Variants of a minibinder against a cupin domain-containing protein

The target was a cupin domain-containing protein from Alphaproteobacteria.

Target sequence: MSLPSGVTMQWLMEDAIDPQAGLSLARMTVAPGVTSPAHRHPDCSEAVHVLSGRIEQRRGSDWLPLEPGETVLIPRGALHQTRNVGSEVAELMVAYSNGARICLPET

Starting minibinder sequence: MEEEERVFPGYKSLRVKLKLKLDDGGEVEVEFTFVMEVDDEMDEDSLELIALYLVGVALDKAGKVNVDFLKKYTEKVLEELR

Backbone model:
């Protein structure tokens, strides 16, 4: 899935980097006012941690406000997306329970 | 390990503080708030994710992130979490 304008991903660990990783970790940024596309991972769960900024994290049918230092888990298969409700770039650390996530779009 | 506070309906918060000693002489302390549904329990997948992102945050702050360190220290933290 291509990243939209205003969202970046820097992969720190995944099977594409190290075939024996077995887990994935990325640093993600979201520009002010940007909402990333909704998607889901049928094969893994995900943790979303806020390094800086203020976001609302969709998790299934819930939108959870998260501030720096807060983390939420996204269960396997749950629709999720991130929106930056702050005025600065939001920086996130995102982890996945496998090294090669299947990514299905909302539609 | 810490207080539970309600974030909003159906969710709770758990504060966690962890100190990680790096083999190269560095030491990192990380504190985070874990938001979860009130009925949720931590399973093995959740512990692995917590260990990984915690080490990721610590190494990122120290400017020492790389795959080998991520793997090594995630195993160490996971053992401490259980």
């Amino acid at each position: 899935m291509s990243l939209p304008s205003g969202v970046t991903m820097q992969w720190l660990m995944e099977d594409a980097i190290d075939p024996q990783a077995g887990l994935s970790l990325a640093r993600m940024t979201v520009a002010p006012g940007v909402t990333s596309p909704a998607h889901r991972h049928p094969d893994c769960s995900e943790a979303v941690h806020v390094l800086s900024g203020r976001i609302e994290q969709r998790r299934g049918s819930d939108w959870l406000p998260l501030e720096p230092g807060e983390t939420v888990l996204i269960p396997r298969g749950a629709l999720h997306q991130t929106r930056n409700v702050g005025s600065e770039v939001a920086e996130l650390m995102v982890a996945y329970s496998n090294g090669a996530r299947i990514c299905l779009p909302e539609t | 390990m810490e207080e539970e506070e309600r974030v909003f309906p159906g969710y709770k918060s758990l504060r966690v503080k962890l100190k990680l000693k790096l083999d190269d002489g560095g030491e990192v302390e990380v504190e985070f708030t874990f938001v979860m549904e009130v009925d949720d329990e931590m399973d093995e997948d959740s512990l692995e994710l917590i260990a990984l992102y915690l080490v990721g945050v610590a190494l990122d702050k120290a400017g020492k992130v790389n795959v080998d360190f991520l793997k090594k220290y995630t195993e160490k933290v996971l053992e401490e979490l259980r």

Every structure described here, and every gain, loss or lack of effect, was estimated by computation rather than measured.

1. The first trial applied p.Phe32Tyr + p.Ser46Thr + p.Lys71Ala to the starting binder, and predicted affinity decreased sharply. Binder Phe32, on strand 2, had grazed target His49, Gly69 and Thr71, while Ser46 on helix 1 had just reached target Leu73. Lys71 on helix 2 had rested against target Met13 and formed a salt bridge with Asp18. The variant could not be placed reliably on the target, so its contacts offered no explanation and no single mutation could be blamed. The starting design remained the current lead.

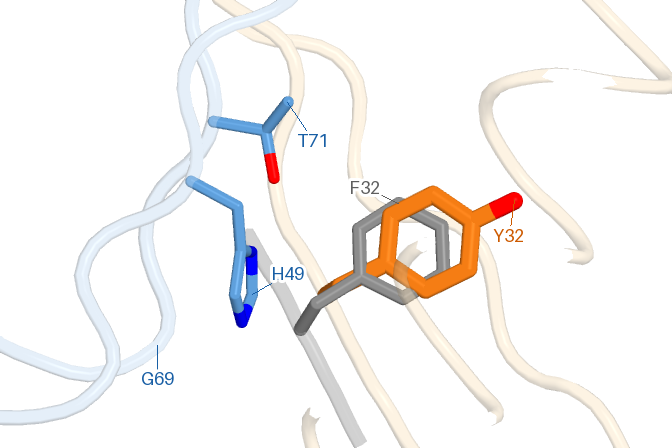
The site of p.Phe32Tyr, with the old side chain in gray, the new one in orange, and target His49, Gly69 and Thr71 in blue. Only one of the repeated predictions is pictured each time, with dashes for its possible hydrogen bonds; only those that persist from model to model count as bonds in the text.

2. With p.Tyr53Ile alone, predicted affinity increased greatly. The binder's tyrosine, on helix 1, had lain against target His49 and Thr71 and hydrogen-bonded to the latter. Isoleucine gave up Thr71, kept His49 and reached target Ala47, Met93 and Ala95. A compact aliphatic side chain probably fitted this largely nonpolar patch of sheet better than a long phenol. Elsewhere, binder Asp45 gained a hydrogen bond to target Ser45, and binder Phe32 settled against His49. This variant became the current lead.

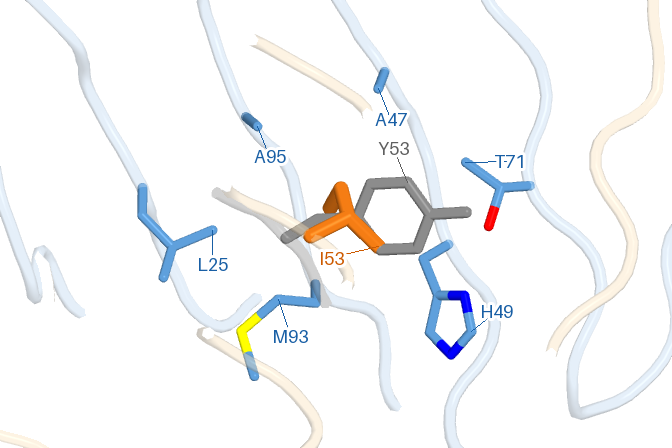
The mutation p.Tyr53Ile among target Ala47, His49, Thr71, Met93 and Ala95.

3. The combination p.Phe32Gln + p.Val65Leu + p.Leu70Pro was predicted to be harmless, though no improvement. Binder Gln32 only skimmed target His49 and Gly69, and Leu65, in a loop, kept valine's contact with target Leu12. Proline on helix 2 lost leucine's contacts with target Leu12, Met13 and Leu25. That loss, from a residue that also tends to disrupt helices, may have been offset by new contacts such as binder Phe69 with target Met13. The current lead was kept.

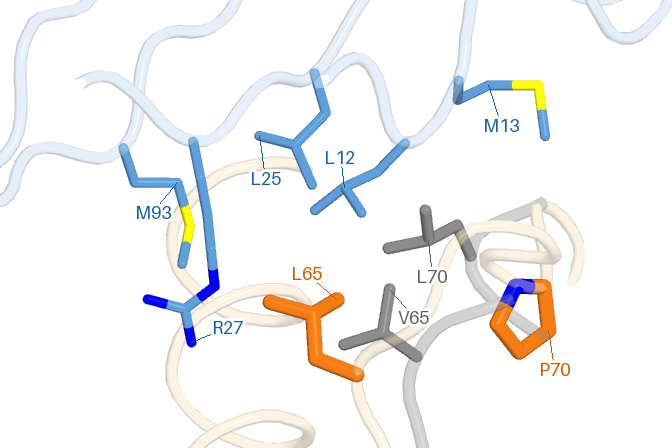
The mutations p.Val65Leu + p.Leu70Pro beside target Leu12, Met13 and Leu25.

4. Predicted affinity stayed about level after p.Asp45Phe + p.Leu52Tyr, both on helix 1. Binder Asp45 had hydrogen-bonded to target Ser45 and Ser97 and paired with Arg76; phenylalanine instead lay along target Ser45, Leu73, Ile74 and Pro75. Binder Tyr52 kept target Leu23 and Leu25, lost Ala95 and added Met13 and Ser24. The extra packing may have made up for the missing polar bonds, but the two effects could not be separated. Neither mutation was carried forward.

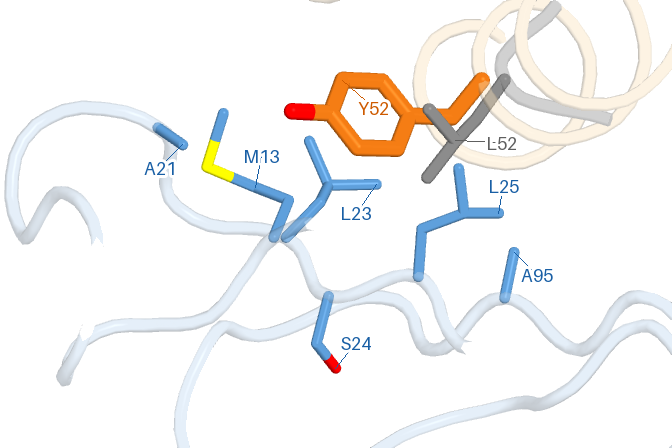
A view of p.Leu52Tyr with target Met13, Leu23, Ser24, Leu25 and Ala95.

5. On its own, p.Glu37Leu was neither superior nor inferior by the score. The binder's glutamate, on strand 2, had formed a salt bridge with target Arg59 but also sat near the like charge of target Asp62. Leucine still touched Arg59 while removing both the attraction and the repulsion, which plausibly cancelled out. The current lead did not change.

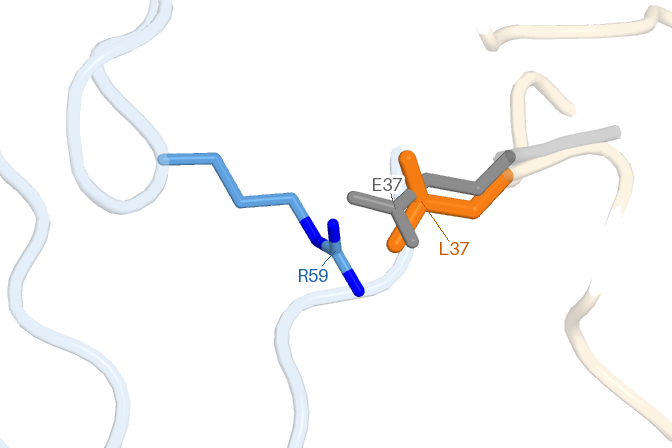
The mutation p.Glu37Leu next to target Arg59.

6. The loop mutation p.Val65Met left predicted affinity essentially unchanged. Methionine met target Leu12 just as valine had, and binder Val67 lost contact with target Asp18. Together with the leucine in trial 3, this suggested that the position tolerated several nonpolar side chains without rewarding extra length. Valine was retained.

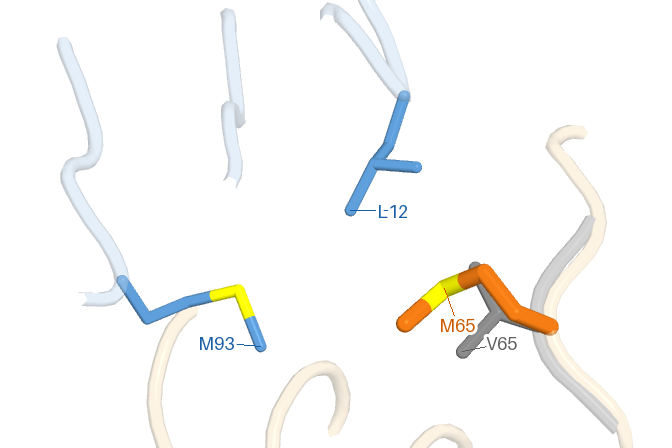
A close-up of p.Val65Met with target Leu12 and Met93.

7. The pair p.Arg6Asn + p.Val67Phe was predicted to be neutral. Binder Arg6, in a loop, had touched target Glu67 and formed a salt bridge with Glu70, whereas asparagine scarcely reached Glu70. On helix 2, binder Phe67 kept valine's contacts with target Met13, Ile17 and Asp18 and added Ala21. Binder Lys71 exchanged its salt bridge with Asp18 for a hydrogen bond to the backbone of target Gln20. Neither salt bridge seemed indispensable in this setting, and the current lead stood.

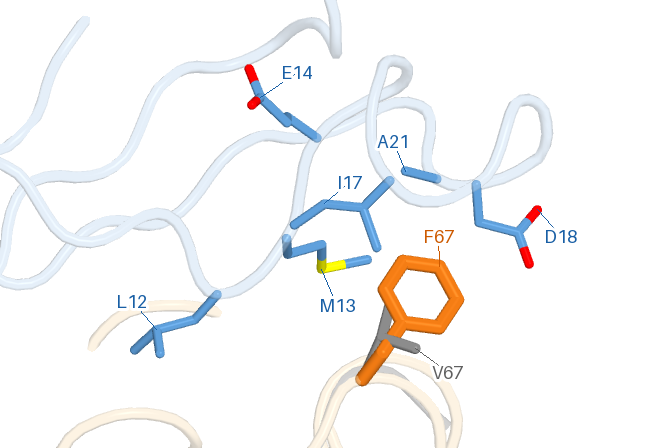
The site of p.Val67Phe with target Met13, Ile17, Asp18 and Ala21.

8. The variant carrying p.Phe32Trp + p.Glu37Met + p.Lys71Gln was inferior by the score. Binder Trp32 kept target His49 but lost Gly69, and binder Met37 touched target Arg59 without a salt bridge. Binder Gln71 hydrogen-bonded to the backbone of target Gln20 and Ala21 instead of pairing with Asp18. Similar charge losses had been tolerated separately in trials 5 and 7. The cost may have come from combining them, from tryptophan's bulk, or from binder Asp45 losing its hydrogen bonds to target Ser45 and Ser97. The variant was dropped.

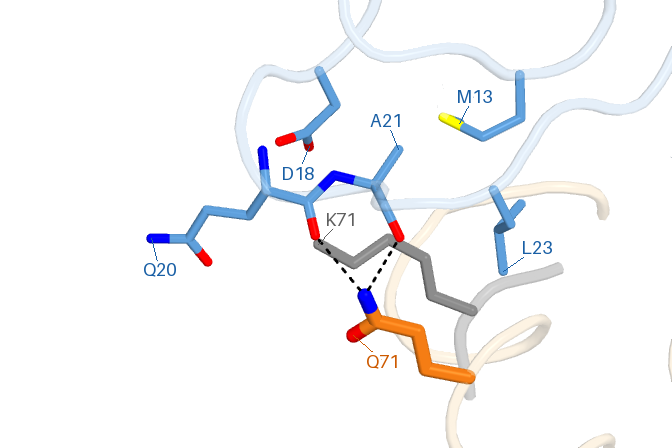
The mutation p.Lys71Gln near target Asp18, Gln20 and Ala21.

9. Together, p.Asp60Leu + p.Asp68Glu were predicted to be helpful. Binder Asp60, on helix 1, had formed a salt bridge with target Arg27 and touched Met93. Leucine instead nestled against Arg27 and target Leu51, a reasonable match because arginine has an aliphatic stem. Binder Glu68, on helix 2, stayed near the like charge of target Asp18, as aspartate had. The contacts changed more at position 60, but no variant isolated that mutation. Both entered the current lead.

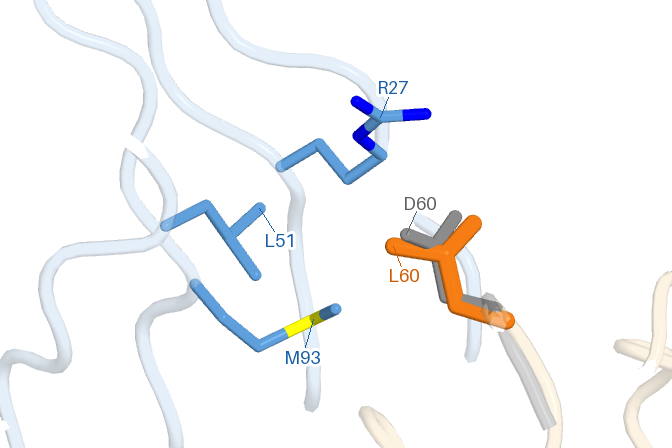
A view of p.Asp60Leu with target Arg27, Leu51 and Met93.

10. Introducing p.Phe32Glu + p.Ser46Thr + p.Glu48Ala made little difference to predicted affinity. Binder Glu32 kept target His49 but not Gly69. On helix 1, binder Thr46 remained at the fringe of target Leu73, and binder Ala48 preserved the contact with target Leu23, apparently needing no charge for it. Threonine's tolerance here made it a less likely cause of the drop in trial 1. None of these mutations was adopted.

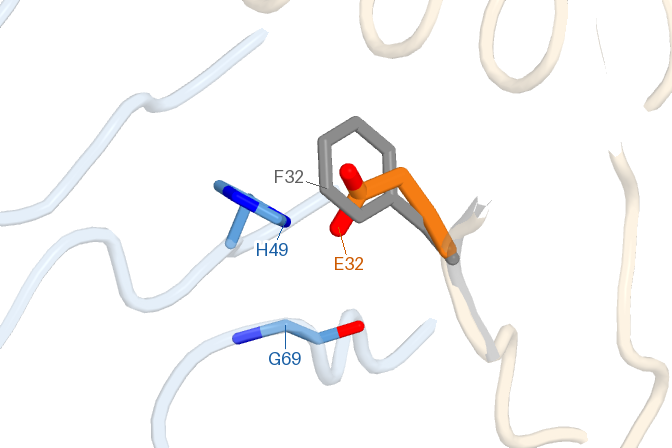
The mutation p.Phe32Glu beside target His49 and Gly69.

11. The mutations p.Val35Ile + p.Ile53Leu were predicted to be harmless, with no gain. Binder Ile35, on strand 2, added a contact with target Glu70 and kept the hydrogen bonds to target Thr71 and Leu73, which ran between backbones and so involved no side chain. Binder Leu53 met the same target residues as isoleucine: Ala47, His49, Met93 and Ala95. That patch seemed to accept either branching pattern at this size. The current lead stayed in place.

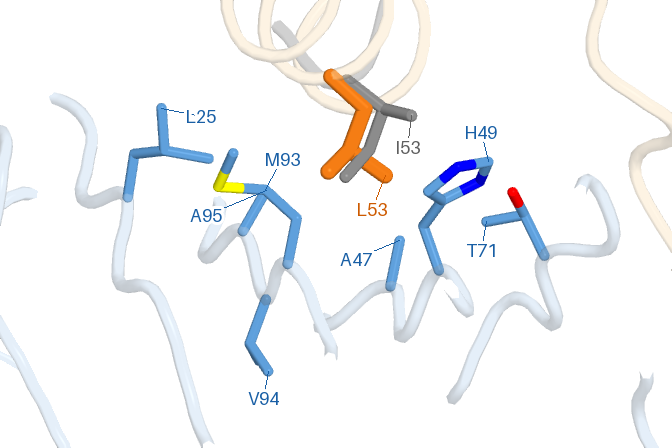
A close-up of p.Ile53Leu with target Ala47, His49, Met93 and Ala95.

12. With p.Tyr11Trp + p.Ile53Tyr + p.Val67Ile, the design was far inferior by the score. Binder Trp11, on strand 1, lost tyrosine's hydrogen bonds to target Arg59 and Asp62, and binder Ile67 shifted from target Met13 and Ile17 toward Gln20 and Ala21. Binder Tyr53 hydrogen-bonded to the backbone of target Met93 but lost Ala47, while binder Asp45 let go of target Ser45. Because trial 2 had isolated the opposite exchange, tyrosine at position 53 was the likeliest cause, although the others may have contributed. All were discarded.

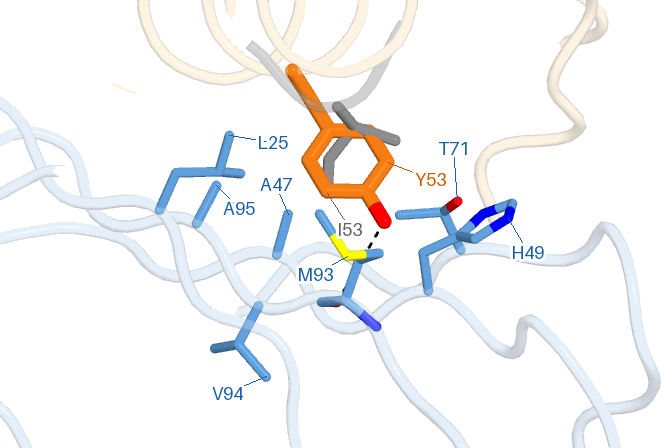
The site of p.Ile53Tyr with target Ala47, His49, Thr71, Met93 and Ala95.

13. After p.Val57Glu + p.Glu68Ala, predicted affinity decreased. Binder Val57, on helix 1, had leaned on target Leu51; glutamate kept that contact and added a hydrogen bond to target His49. Binder Ala68 removed the like charge near target Asp18 and made no lasting contact. Both changes looked attractive from the contacts alone. One possible explanation was that stripping water from a carboxylate beside Leu51 cost more than the hydrogen bond returned. The current lead was retained.

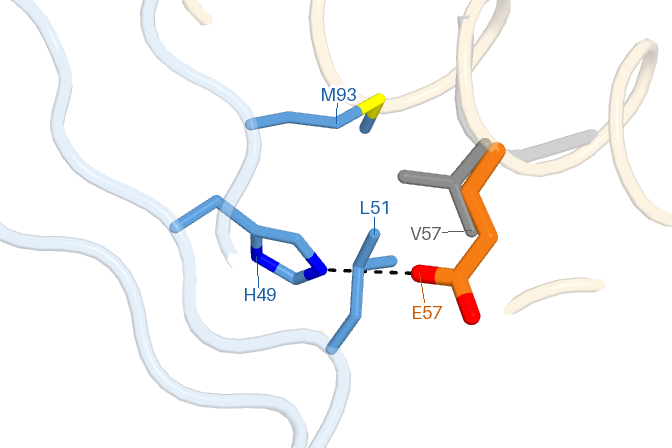
The mutation p.Val57Glu among target His49, Leu51 and Met93.

14. The single mutation p.Leu52Phe was predicted to be harmful. Phenylalanine kept leucine's contacts with target Leu23, Leu25 and Ala95 and added Met13 and Ser24. However, hydrogen bonds disappeared between the backbones of binder Val35 and target Leu73, and between binder Asp45 and target Ser45. The ring may have nudged the binder out of position. Tyrosine had been tolerated here in trial 4, but alongside p.Asp45Phe, so any penalty for bulk probably depended on its surroundings. Leucine stayed.

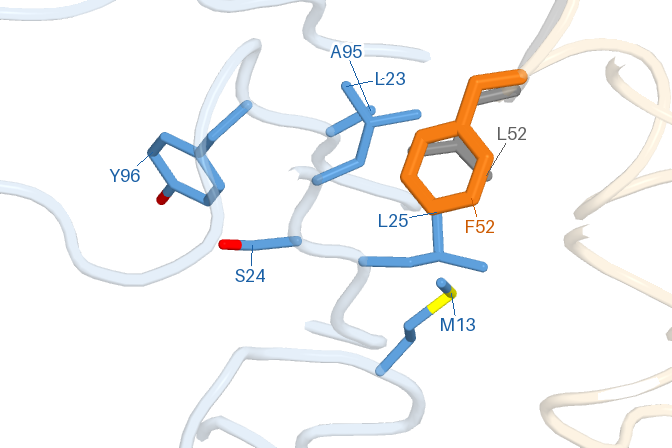
A view of p.Leu52Phe with target Met13, Leu23, Ser24, Leu25 and Ala95.

15. Predicted affinity with p.Asp45Leu decreased relative to the current lead. Leucine touched only target Ser97, giving up aspartate's hydrogen bonds to target Ser45 and Ser97 and its salt bridge with Arg76. Binder Val35 also lost its backbone bond to target Leu73. Unlike phenylalanine in trial 4, leucine found no new surface around target Leu73 and Pro75, so the polar losses probably went uncompensated. Aspartate was kept.

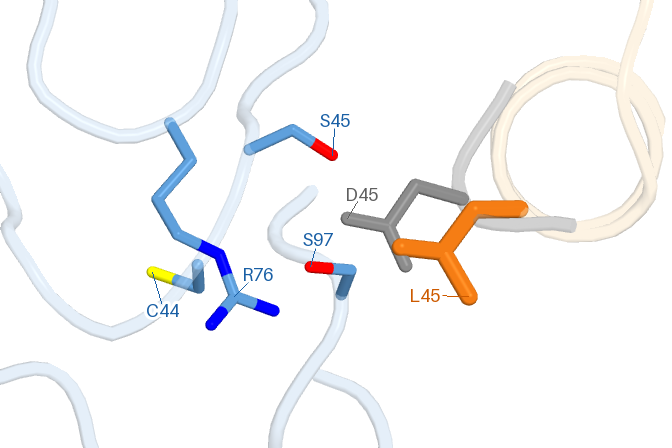
The mutation p.Asp45Leu near target Ser45, Arg76 and Ser97.

16. The combination p.Tyr11Phe + p.Gly26Thr + p.Phe32His was superior by the score. Binder Phe11 still lay against target Arg59 and Leu64, without tyrosine's hydrogen bonds to Arg59 and Asp62. On strand 2, binder position 26 had no persistent target contact before or after, and binder His32 kept target His49 while losing Gly69. Binder Arg6 gained a salt bridge with target Glu67. These contacts did not clearly explain the gain, and no mutation could be credited alone. All were carried into the current lead.

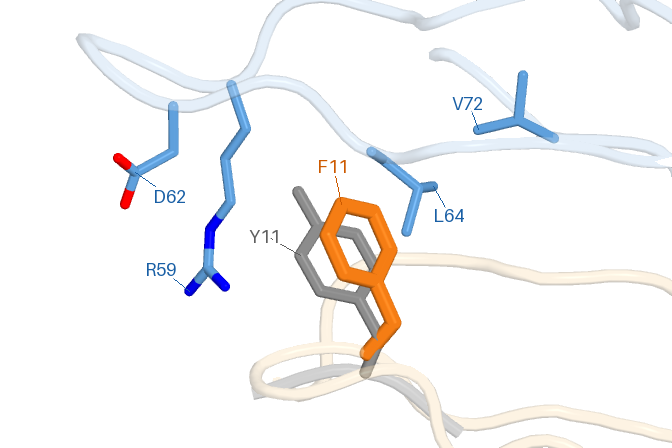
A close-up of p.Tyr11Phe with target Arg59, Asp62, Leu64 and Val72.

The design from trial 16 was the best overall, far superior to the start by the score and with a confidently predicted interface. It carried p.Tyr11Phe + p.Gly26Thr + p.Phe32His + p.Tyr53Ile + p.Asp60Leu + p.Asp68Glu.

Final sequence: MEEEERVFPGFKSLRVKLKLKLDDGTEVEVEHTFVMEVDDEMDEDSLELIALILVGVALLKAGKVNVEFLKKYTEKVLEELR

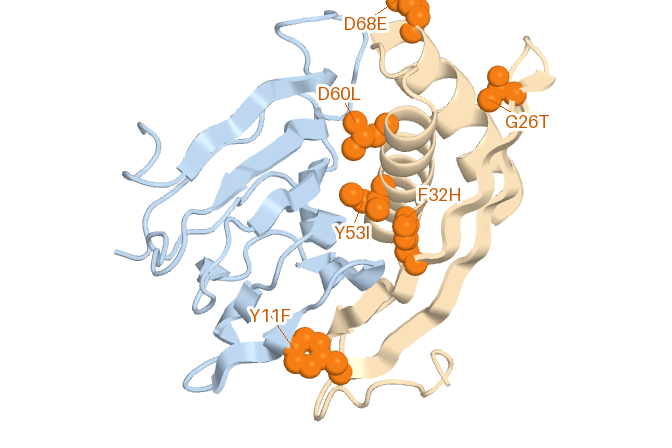
The whole final complex, with the target in pale blue, the binder in pale orange, and side chains that differ from the start as orange spheres.

For this target, the predictions favored a binder that paired a strand with the target's sheet and laid a largely aliphatic helix face across it. Binder Thr33 and Val35 supplied the backbone pairing with target Gly69, Thr71 and Leu73, while binder Leu49, Leu52, Ile53, Val57 and Leu60 formed the helix face. The clearest preference was for isoleucine or leucine at binder position 53, over target Ala47, His49, Met93 and Ala95. Leucine suited position 52, and aspartate at 45 matched target Ser45, Ser97 and Arg76.

Binder Leu60, Phe11 and His32 were favored only as parts of combinations. Positions 37 and 65 were tolerant, accepting leucine and methionine respectively. The predictions argued most strongly against tyrosine at 53, and also against phenylalanine at 52 and leucine at 45. Less certainly, since other mutations accompanied them, they disfavored glutamate at 57 and tyrosine or tryptophan at 32 combined with replacement of binder Lys71.